# Mutating a helical minibinder against a phasin family protein

Target, a phasin family protein from Methylobacterium sp. BTF04: MQMMLKSVEAVSKTAQTAGIEWADFAKQSLQHSATAMRELAKARDPKTALQIQAEYLKGSYERMTAQAKFIGELYSGLAKDMTKDLAKGAPAGVTLPAIA

Starting binder, a 93-residue minibinder: SKKKKKKKKEKLIKFLKFIKFNLPIILLEAIANFEQGAKFLDAGLENKSPKEKKKIKKKFDKEPGPLLIELIKEFFEDQKNFDKEIKEEEKKE

Backbone model:
């Protein structure tokens, strides 16, 4: 009972954190799009317009990659915390596998 | 000289149409990002009290909502100005 409640709380808290972090990522991505739109609307030669689009795509890719890494680390930490909690509640002689 | 002028005119019109076409693509991505942010925020706040939800959502609305409205207004003004520029260039000669 107690161990199950701890696990549900850990999963719920991690999901809340991930949801808030994805919302913040979406806000930052909107700001990134705003900059690109405003710069593109002012561009008056093809070289500048292509540079703005390339920088927008590069920035979007870098931001998404960084966010995916952060979320992956968040859930990896959850998995490690759950394994540690199970080890503390485990009966004598029981060993739990390591989670990498 | 007339051939060179006509080629420059056609190139400018093509460029203005290119920009006019690409702006809505970025705007749609901005709208999609805003919608996804709202969905993720709701999911992340599911177990929060109504008071806490309102406080967090108000922070989000203060920054991304007004920016998105601003972008939509700028988009329509830019589209109107590009249409005007293209029409004016087409009337030269």
């Amino acid at each position: 009972m107690q161990m199950m409640l701890k696990s549900v709380e850990a999963v719920s808290k991690t999901a809340q954190t991930a949801g808030i972090e994805w919302a913040d990522f979406a806000k930052q991505s909107l700001q990134h799009s705003a900059t690109a739109m405003r710069e593109l609307a002012k561009a008056r030669d093809p070289k500048t317009a292509l540079q703005i689009q390339a920088e927008y795509l590069k920035g979007s890719y870098e931001r998404m990659t960084a966010q995916a890494k952060f979320i992956g680390e968040l859930y990896s930490g959850l998995a490690k915390d759950m394994t540690k909690d199970l080890a503390k509640g485990a009966p004598a002689g029981v060993t739990l596998p390591a989670i990498a | 000289s007339k051939k060179k002028k006509k080629k420059k005119k056609e190139k400018l019109i093509k460029f203005l149409k290119f920009i006019k076409f690409n702006l809505p693509i970025i705007l749609l991505e901005a709208i999609a990002n805003f919608e996804q942010g709202a969905k993720f925020l709701d999911a992340g706040l599911e177990n929060k009290s109504p008071k806490e939800k309102k406080k967090i959502k108000k922070k989000f609305d203060k920054e991304p909502g007004p920016l998105l409205i601003e972008l939509i207004k700028e988009f329509f003004e830019d589209q109107k100005n590009f249409d005007k520029e293209i029409k004016e260039e087409e009337k030269k000669e």

The site was mostly helical, and the binder met it with two helices. Binder helix 1 ran from the target's Ala43–Pro46 loop, past Leu40, Met37 and Tyr56, to Trp22. Binder helix 2 lay along the target's Ala23, Lys27, Leu30, Met37 and Ala41.

All structures and outcomes here came from computer prediction, and none was measured in a lab. Each variant was built on the best design so far, the current lead, and compared with it.

## Q36L

Binder Gln36, on helix 1, had no lasting contact with the target. With Q36L, the binder was predicted to hold the target more firmly, and this variant became the current lead.

The leucine settled against target Trp22, while binder Glu29 gained a hydrogen bond to target Ser60. An indole ring offers a broad nonpolar face, which leucine probably covered better than a polar amide could.

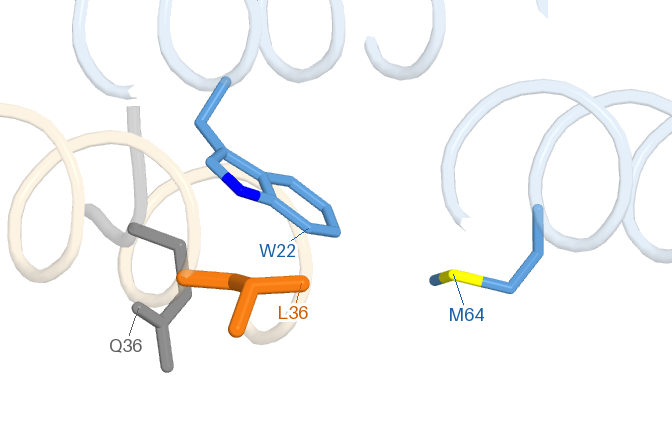
Q36L beside target Trp22 and Met64, with the old side chain in gray, the new one in orange and target residues in blue. Only one of the repeated predictions is pictured each time, with dashes for its possible hydrogen bonds; the discussion ignores those that don't recur across predictions.

## E29N and P64V

Binder Glu29 lay against target Tyr56 and hydrogen-bonded to it and Ser60. Binder Pro64, in helix 2, grazed target Lys27 and Leu30. Together, the mutations yielded a much tighter predicted binder, and both were carried forward.

Asn29 kept the glutamate's partners, and Val64 rested on target Ala26 and Lys27. Binder Phe18 and Asn33 reached target Leu50 and Phe25, respectively, although binder Glu70 lost its salt bridge to target Arg38. Removing a partly buried charge may have helped, as may replacing a proline inside a helix, but the effects were not separated.

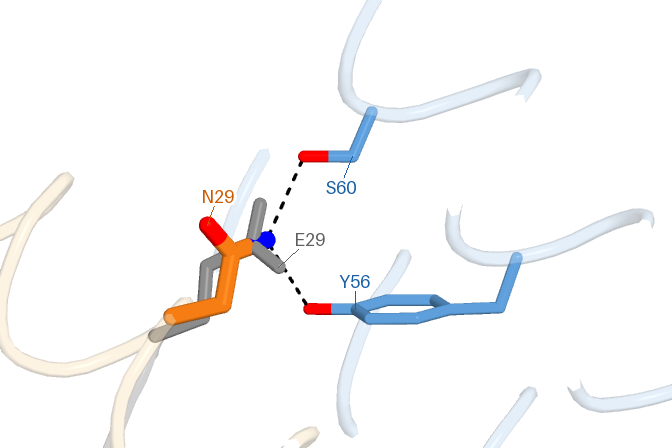
E29N with target Tyr56 and Ser60.

## I26W and F82I

Binder Ile26 sat among target Ser33, Ala36, Met37 and Tyr56, and binder Phe82 covered target Ala41. For this variant, predicted affinity declined sharply, so the lead stayed as it was.

Trp26 reached target Leu40 but left Ser33, and Ile82 only brushed target Arg44. Binder Asn22 lost its hydrogen bond to target Gln53. The large indole may have pushed helix 1 out of position, though losing the phenylalanine could also have mattered.

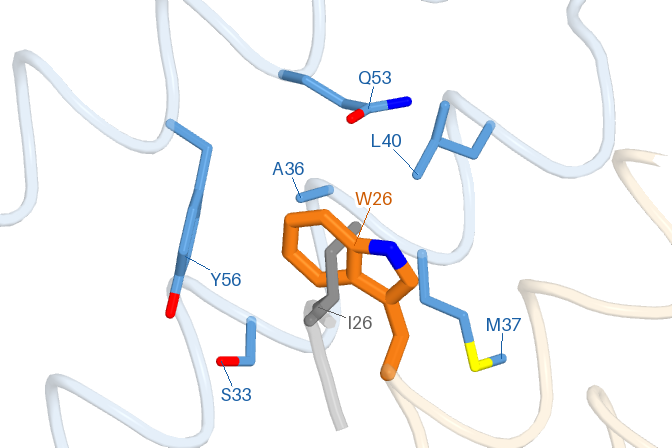
I26W among target Ser33, Ala36, Met37, Leu40, Gln53 and Tyr56.

## N33D and I56Y

Binder Asn33 contacted target Phe25 and Ser29, while binder Ile56, on helix 2, just reached target Gln16. Once both mutations were made, the binder was expected to grip more tightly, and it became the current lead.

Asp33 kept both neighbors and hydrogen-bonded to target Ser29. The binder's new Tyr56 hydrogen-bonded to target Gln16 and leaned on Ile20, and binder Lys48 gained a hydrogen bond to target Ser12. A carboxylate is a good acceptor for serine, and tyrosine offers both a ring and a hydroxyl, so either could have contributed.

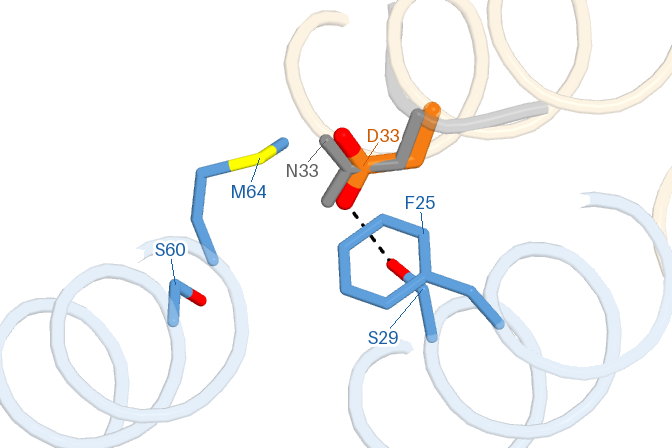
N33D with target Phe25, Ser29, Ser60 and Met64.

## F15M and N29L

Binder Phe15 lay across the target's Ala43–Pro46 loop and Ala49. Binder Asn29 hydrogen-bonded to target Tyr56 and Ser60. Computed binding was essentially unaltered, and neither mutation was kept.

Met15 still covered target Arg44 through Pro46, while binder Phe18 and Ile19 took over Ala49. Leu29 gave up the hydrogen bonds but stayed against the target tyrosine. Nonpolar contact apparently made up for what was lost.

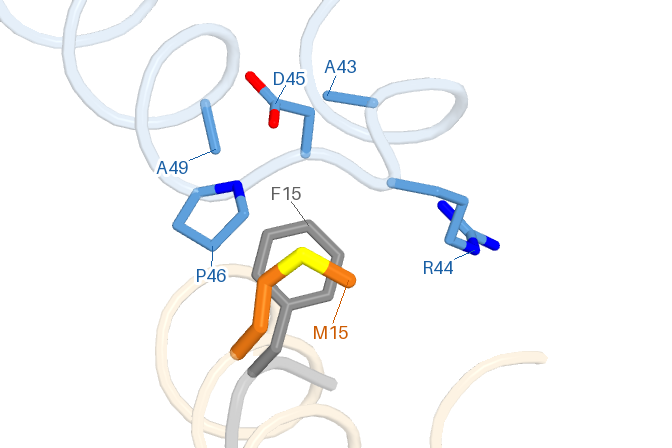
F15M against target Ala43 through Pro46 and Ala49.

## F40G

Binder Phe40, on helix 1, rested against target Trp22. With F40G, the modelled binder held the target about as firmly, and the lead was unchanged.

Glycine made only glancing contact with target Gly19 and Trp22. The ring evidently added little, perhaps because binder Leu36 already covered the tryptophan.

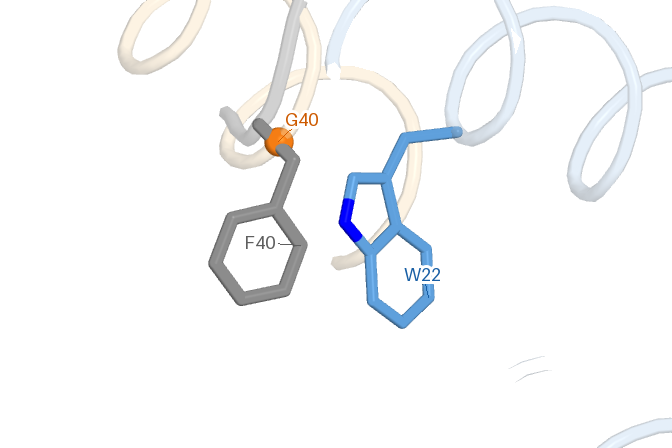
F40G next to target Trp22.

## G37F and K48Y

Binder Gly37 lightly touched target Trp22, Ala23 and Ala26. Binder Lys48, in the loop between the helices, hydrogen-bonded to target Ser12 and Gln16. The pair yielded a far looser predicted binder and was dropped.

No reliable bound arrangement emerged, so the new contacts could not be read. A glycine facing another helix often leaves no room for a ring, which makes crowding at binder position 37 a plausible but unproven cause.

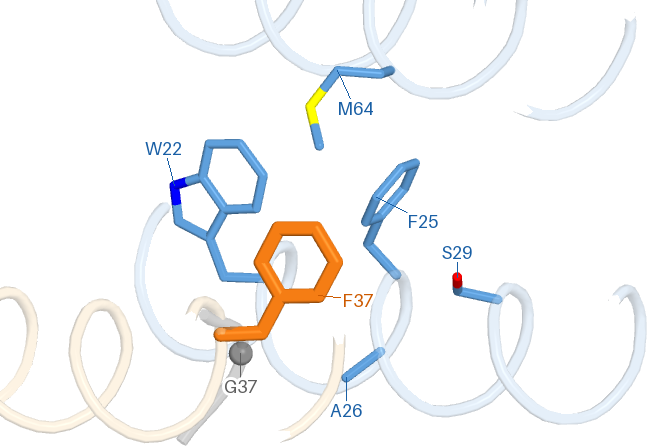
G37F near target Trp22, Phe25, Ala26, Ser29 and Met64.

## L27E and F60V

Binder Leu27 skimmed target Met37, and binder Phe60 spanned target Ala23 and Ala26. Predicted affinity fell steeply for this variant, which was discarded.

Glu27 remained marginal to the interface. Val60 reached only target Ala23, and binder Val64 also lost Ala26. Small alanines leave space that a large side chain can fill, so valine was probably too short, although a new charge near target Met37 may have added to the cost.

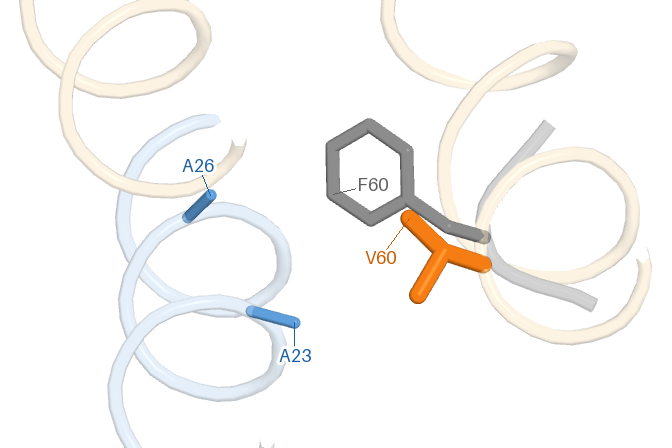
F60V facing target Ala23 and Ala26.

## L41V and K48Q

Binder Leu41 lay over target Gly19 and Ala23, while binder Lys48 engaged target Ser12 and Gln16. Once mutated, the binder was expected to grip more loosely than the current lead, which stayed in place.

Val41 contacted target Trp22 and Ala23, and Gln48 kept only the Ser12 hydrogen bond. Binder Gly44 lost its backbone hydrogen bond to target Gln16, and binder Tyr56 left target Ile20. This end of the interface seemed to loosen, though either mutation could have been responsible.

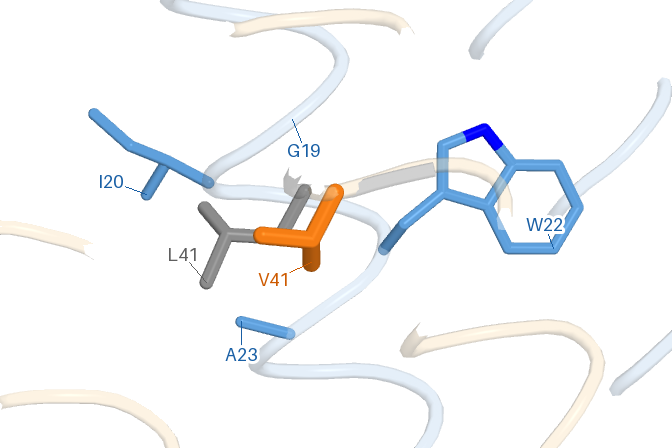
L41V with target Gly19, Ile20, Trp22 and Ala23.

## F40L

Binder Phe40, the neighbor of target Trp22, was changed to leucine this time. The computed result was about the same binding, so phenylalanine stayed.

Leu40 still contacted the tryptophan, and binder Leu41 picked up target Ile20. Together with the glycine variant, this suggested that position 40 was tolerant of side-chain size.

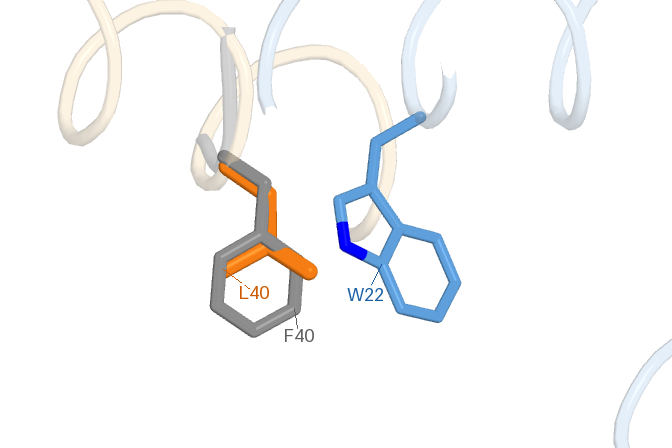
F40L next to target Trp22.

## G44Q and D78M

Binder Gly44, late in helix 1, shared a backbone-to-backbone hydrogen bond with target Gln16. Binder Asp78, on helix 2, grazed target Met37 and Ala41. With these mutations, the binder was predicted to hold on much less firmly, and both were dropped.

Gln44 contacted target Ala18 and Gly19 and hydrogen-bonded to target Tyr75, while Met78 met target Met37, Arg38 and Ala41. However, the backbone bond disappeared, and binder Leu41 lost target Ala23. A side chain at position 44 may have prevented the close approach that glycine allowed.

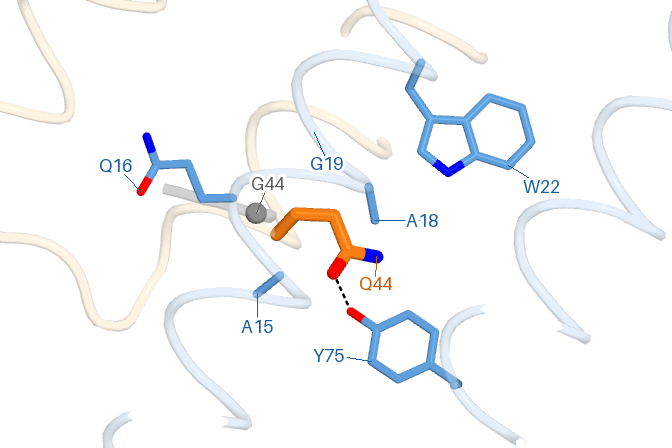
G44Q among target Ala15, Gln16, Ala18, Gly19, Trp22 and Tyr75.

## K48L and F75Y

Binder Lys48 hydrogen-bonded to target Ser12 and Gln16, and binder Phe75 sat against target Met37. The mutations yielded a predicted binder equivalent to the current lead and were not adopted.

Leu48 touched target Gln16 without hydrogen bonding, and Tyr75 kept Met37, although binder Leu23 lost target Met37 and Leu40. The lysine's hydrogen bonds therefore looked dispensable, hinting that the partner mutations mattered in the earlier variants at position 48.

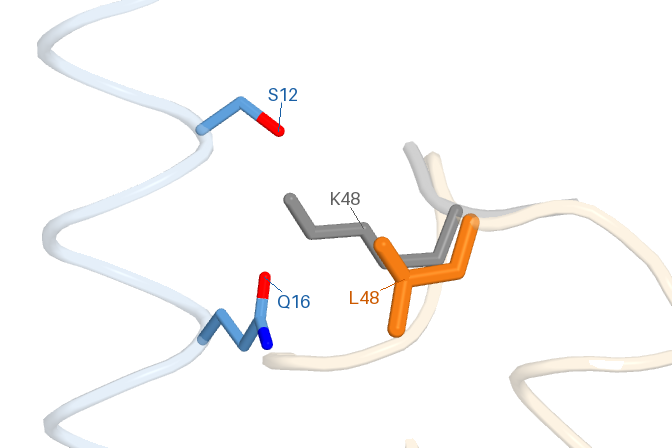
K48L with target Ser12 and Gln16.

## F15N and A30L

Binder Phe15 covered the target loop around Pro46, and binder Ala30 lightly touched target Leu30, Ser33 and Tyr56. For this variant, modelled affinity declined greatly, leaving the lead unchanged.

Asn15 retained only target Pro46. The binder's new leucine pressed against target Ser29, Leu30 and Ser33, and the distant backbone bond from binder Gly44 was lost. Asparagine probably covered the loop less well than phenylalanine or methionine had, while leucine may have wedged the helices apart.

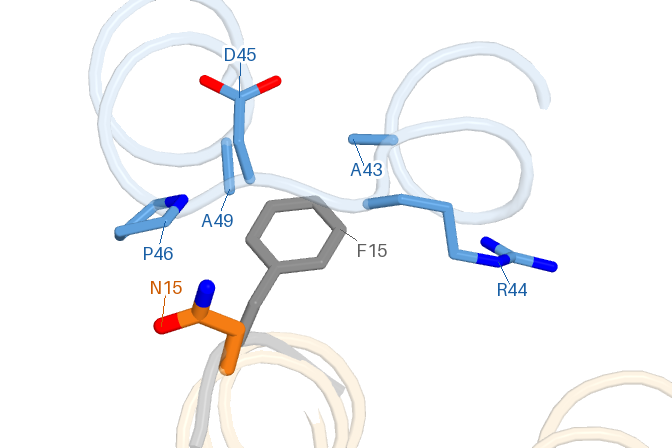
F15N against target Ala43 through Pro46 and Ala49.

## A30N and D33Q

Binder Ala30 sat close to target Leu30, Ser33 and Tyr56. Binder Asp33 touched target Phe25 and hydrogen-bonded to Ser29. Once both were replaced, the binder was expected to grip far more loosely, and the variant was set aside.

Asn30 hydrogen-bonded to target Ser33, but Gln33 lost Phe25 and the hydrogen bond to Ser29. Binder Ile26 also slipped off target Ser33 and Ala36. Both replacements were larger, so crowding in the middle of the interface was a reasonable explanation.

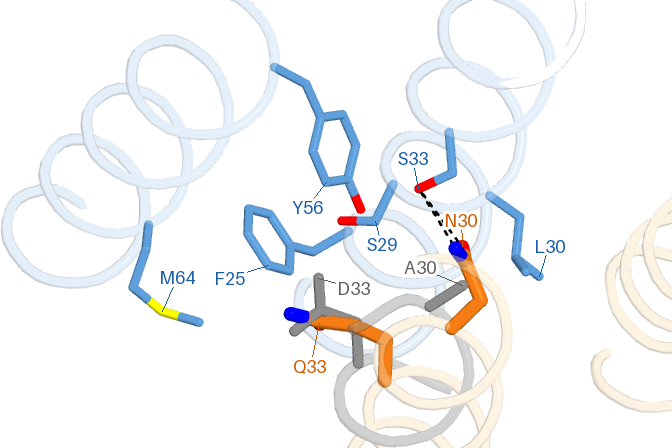
A30N and D33Q with target Phe25, Ser29, Leu30, Ser33, Tyr56 and Met64.

## G44P

Binder Gly44 met target Gln16 through a backbone hydrogen bond. Computed binding with G44P was much weaker, so glycine was retained.

Pro44 made no consistent target contact. Binder Lys48 lost target Gln16, and binder Leu41 lost target Ala23. Proline is rigid and lacks a backbone NH, so it likely disrupted both the helix and its close approach to the target. Here the loss belonged to position 44 alone.

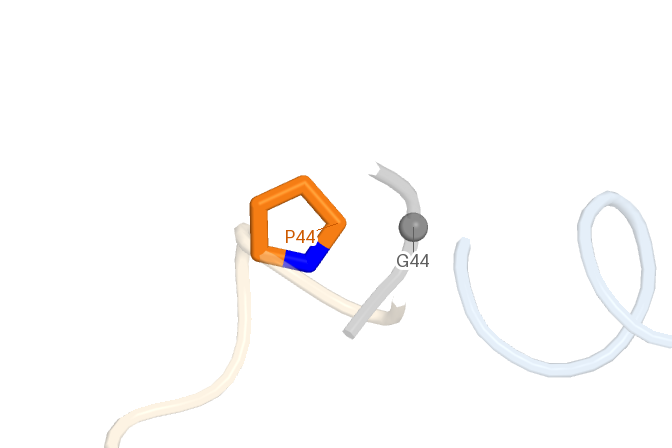
G44P, with the previous binder overlaid on the new pose and no target residue near enough to draw.

## F34R and L68A

Binder Phe34 brushed target Ala26 and Leu30, and binder Leu68 also contacted that leucine. With both mutations, the binder was predicted to hold the target about as firmly, and the lead stood.

Arg34 and Ala68 each touched target Leu30, and binder Val64 shifted onto it from Ala26. Neighboring side chains apparently shared the job of covering this leucine.

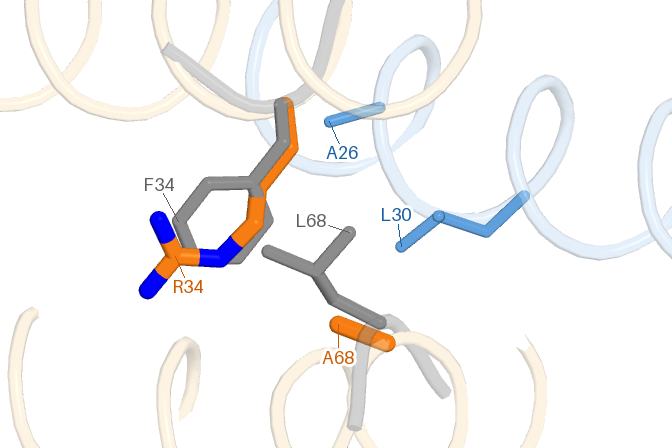
F34R and L68A around target Ala26 and Leu30.

## A30Q and D78I

Binder Ala30 made slight contact around target Ser33, as did binder Asp78 with target Met37 and Ala41. These mutations yielded a much looser predicted binder and were not kept.

Gln30 hydrogen-bonded to target Ser29, Ser33 and the Leu30 backbone, while Ile78 nestled against Met37 and Ala41. The added contacts did not explain the result. Every enlargement of binder Ala30 had fared badly, suggesting limited room, but so had both variants replacing Asp78, and neither position was tested alone.

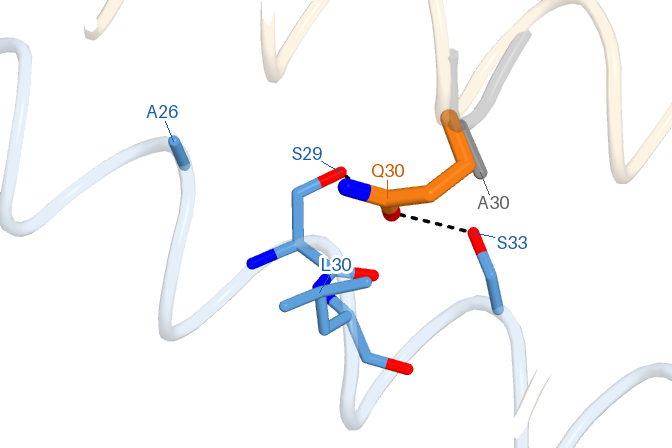
A30Q with target Ala26, Ser29, Leu30 and Ser33.

## G44R and L68F

Binder Gly44 sat backbone to backbone with target Gln16, and binder Leu68 lay against target Leu30. Predicted affinity dropped sharply for this variant, and it was discarded.

The complex could not be modelled with confidence. Arginine probably obstructed the close approach at position 44, consistent with the glutamine and proline variants, although the bulkier Phe68 may have contributed.

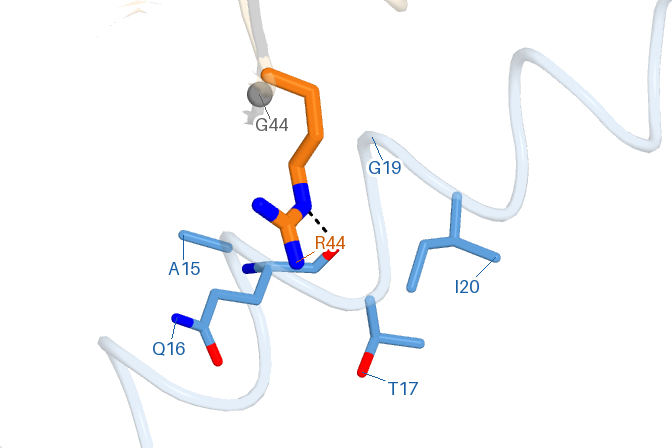
G44R near target Ala15, Gln16, Thr17, Gly19 and Ile20.

## I26Y and L45Y

Binder Ile26 fitted among target Ser33, Ala36, Met37 and Tyr56, while binder Leu45 grazed target Gln16. Once both became tyrosine, the binder was expected to grip much more loosely, and neither mutation was kept.

Tyr26 reached target Leu40 and hydrogen-bonded to Gln53, and Tyr45 contacted target Gln16 and Ile20. Meanwhile, binder Phe18, Asn22 and Asn29 lost their packing against target Leu50, Gln53 and Tyr56, respectively. As with tryptophan, a ring at position 26 seemed to displace its neighbors, though it again came with a second mutation.

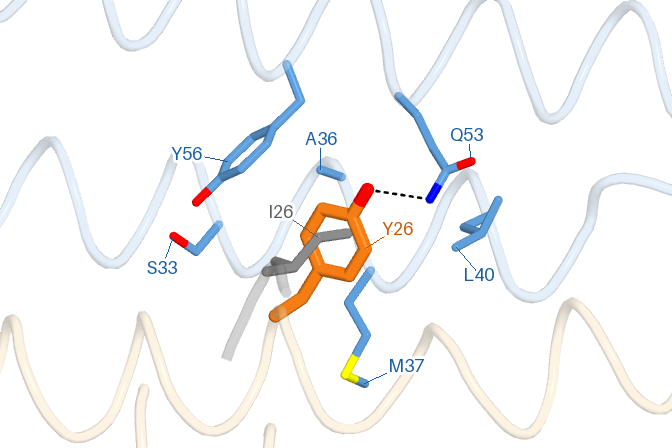
I26Y among target Ser33, Ala36, Met37, Leu40, Gln53 and Tyr56.

## The final design and what this target wants

The best design carried Q36L, E29N, P64V, N33D and I56Y. It had a confidently modelled interface and was predicted to bind far better than the starting binder.

Final sequence: SKKKKKKKKEKLIKFLKFIKFNLPIILLNAIADFELGAKFLDAGLENKSPKEKKKYKKKFDKEVGPLLIELIKEFFEDQKNFDKEIKEEEKKE

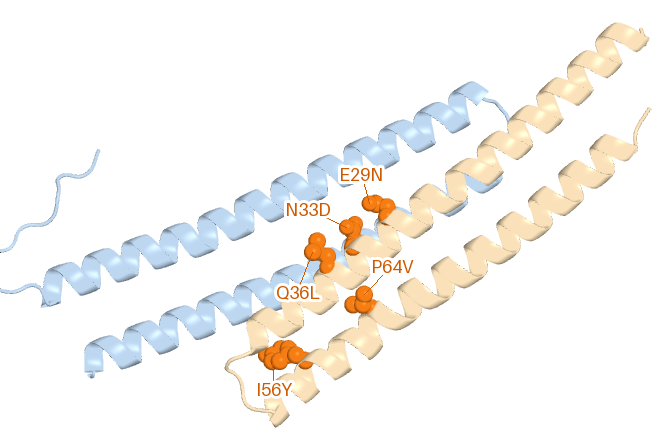
The whole final complex, with the target in pale blue, the binder in pale orange and side chains that differ from the start as orange spheres.

The predictions favored nonpolar cover fitted to the target's helices. The clearest case was binder Leu36 against target Trp22 and, in the final model, Met64. With less certainty, because they were changed in pairs, the predictions supported a large hydrophobic residue at binder position 15 over the target loop, isoleucine at 26 beside target Met37, leucine at 41 over Gly19 and Ala23, and Phe60 and Val64 around target Ala26.

Among polar groups, they favored binder Asp33 at target Ser29, binder Tyr56 at target Gln16, and a neutral residue at position 29 against target Tyr56. Binder positions 34, 40, 48 and 75 each accepted some substitution.

The main thing to avoid appeared to be bulk where the helices came close. The predictions favored keeping binder Gly44, probably Ala30 and Gly37 too, and keeping aromatic rings out of position 26. Larger residues at 26, 30 and 44 often made new contacts, yet those variants were all predicted to bind much more weakly.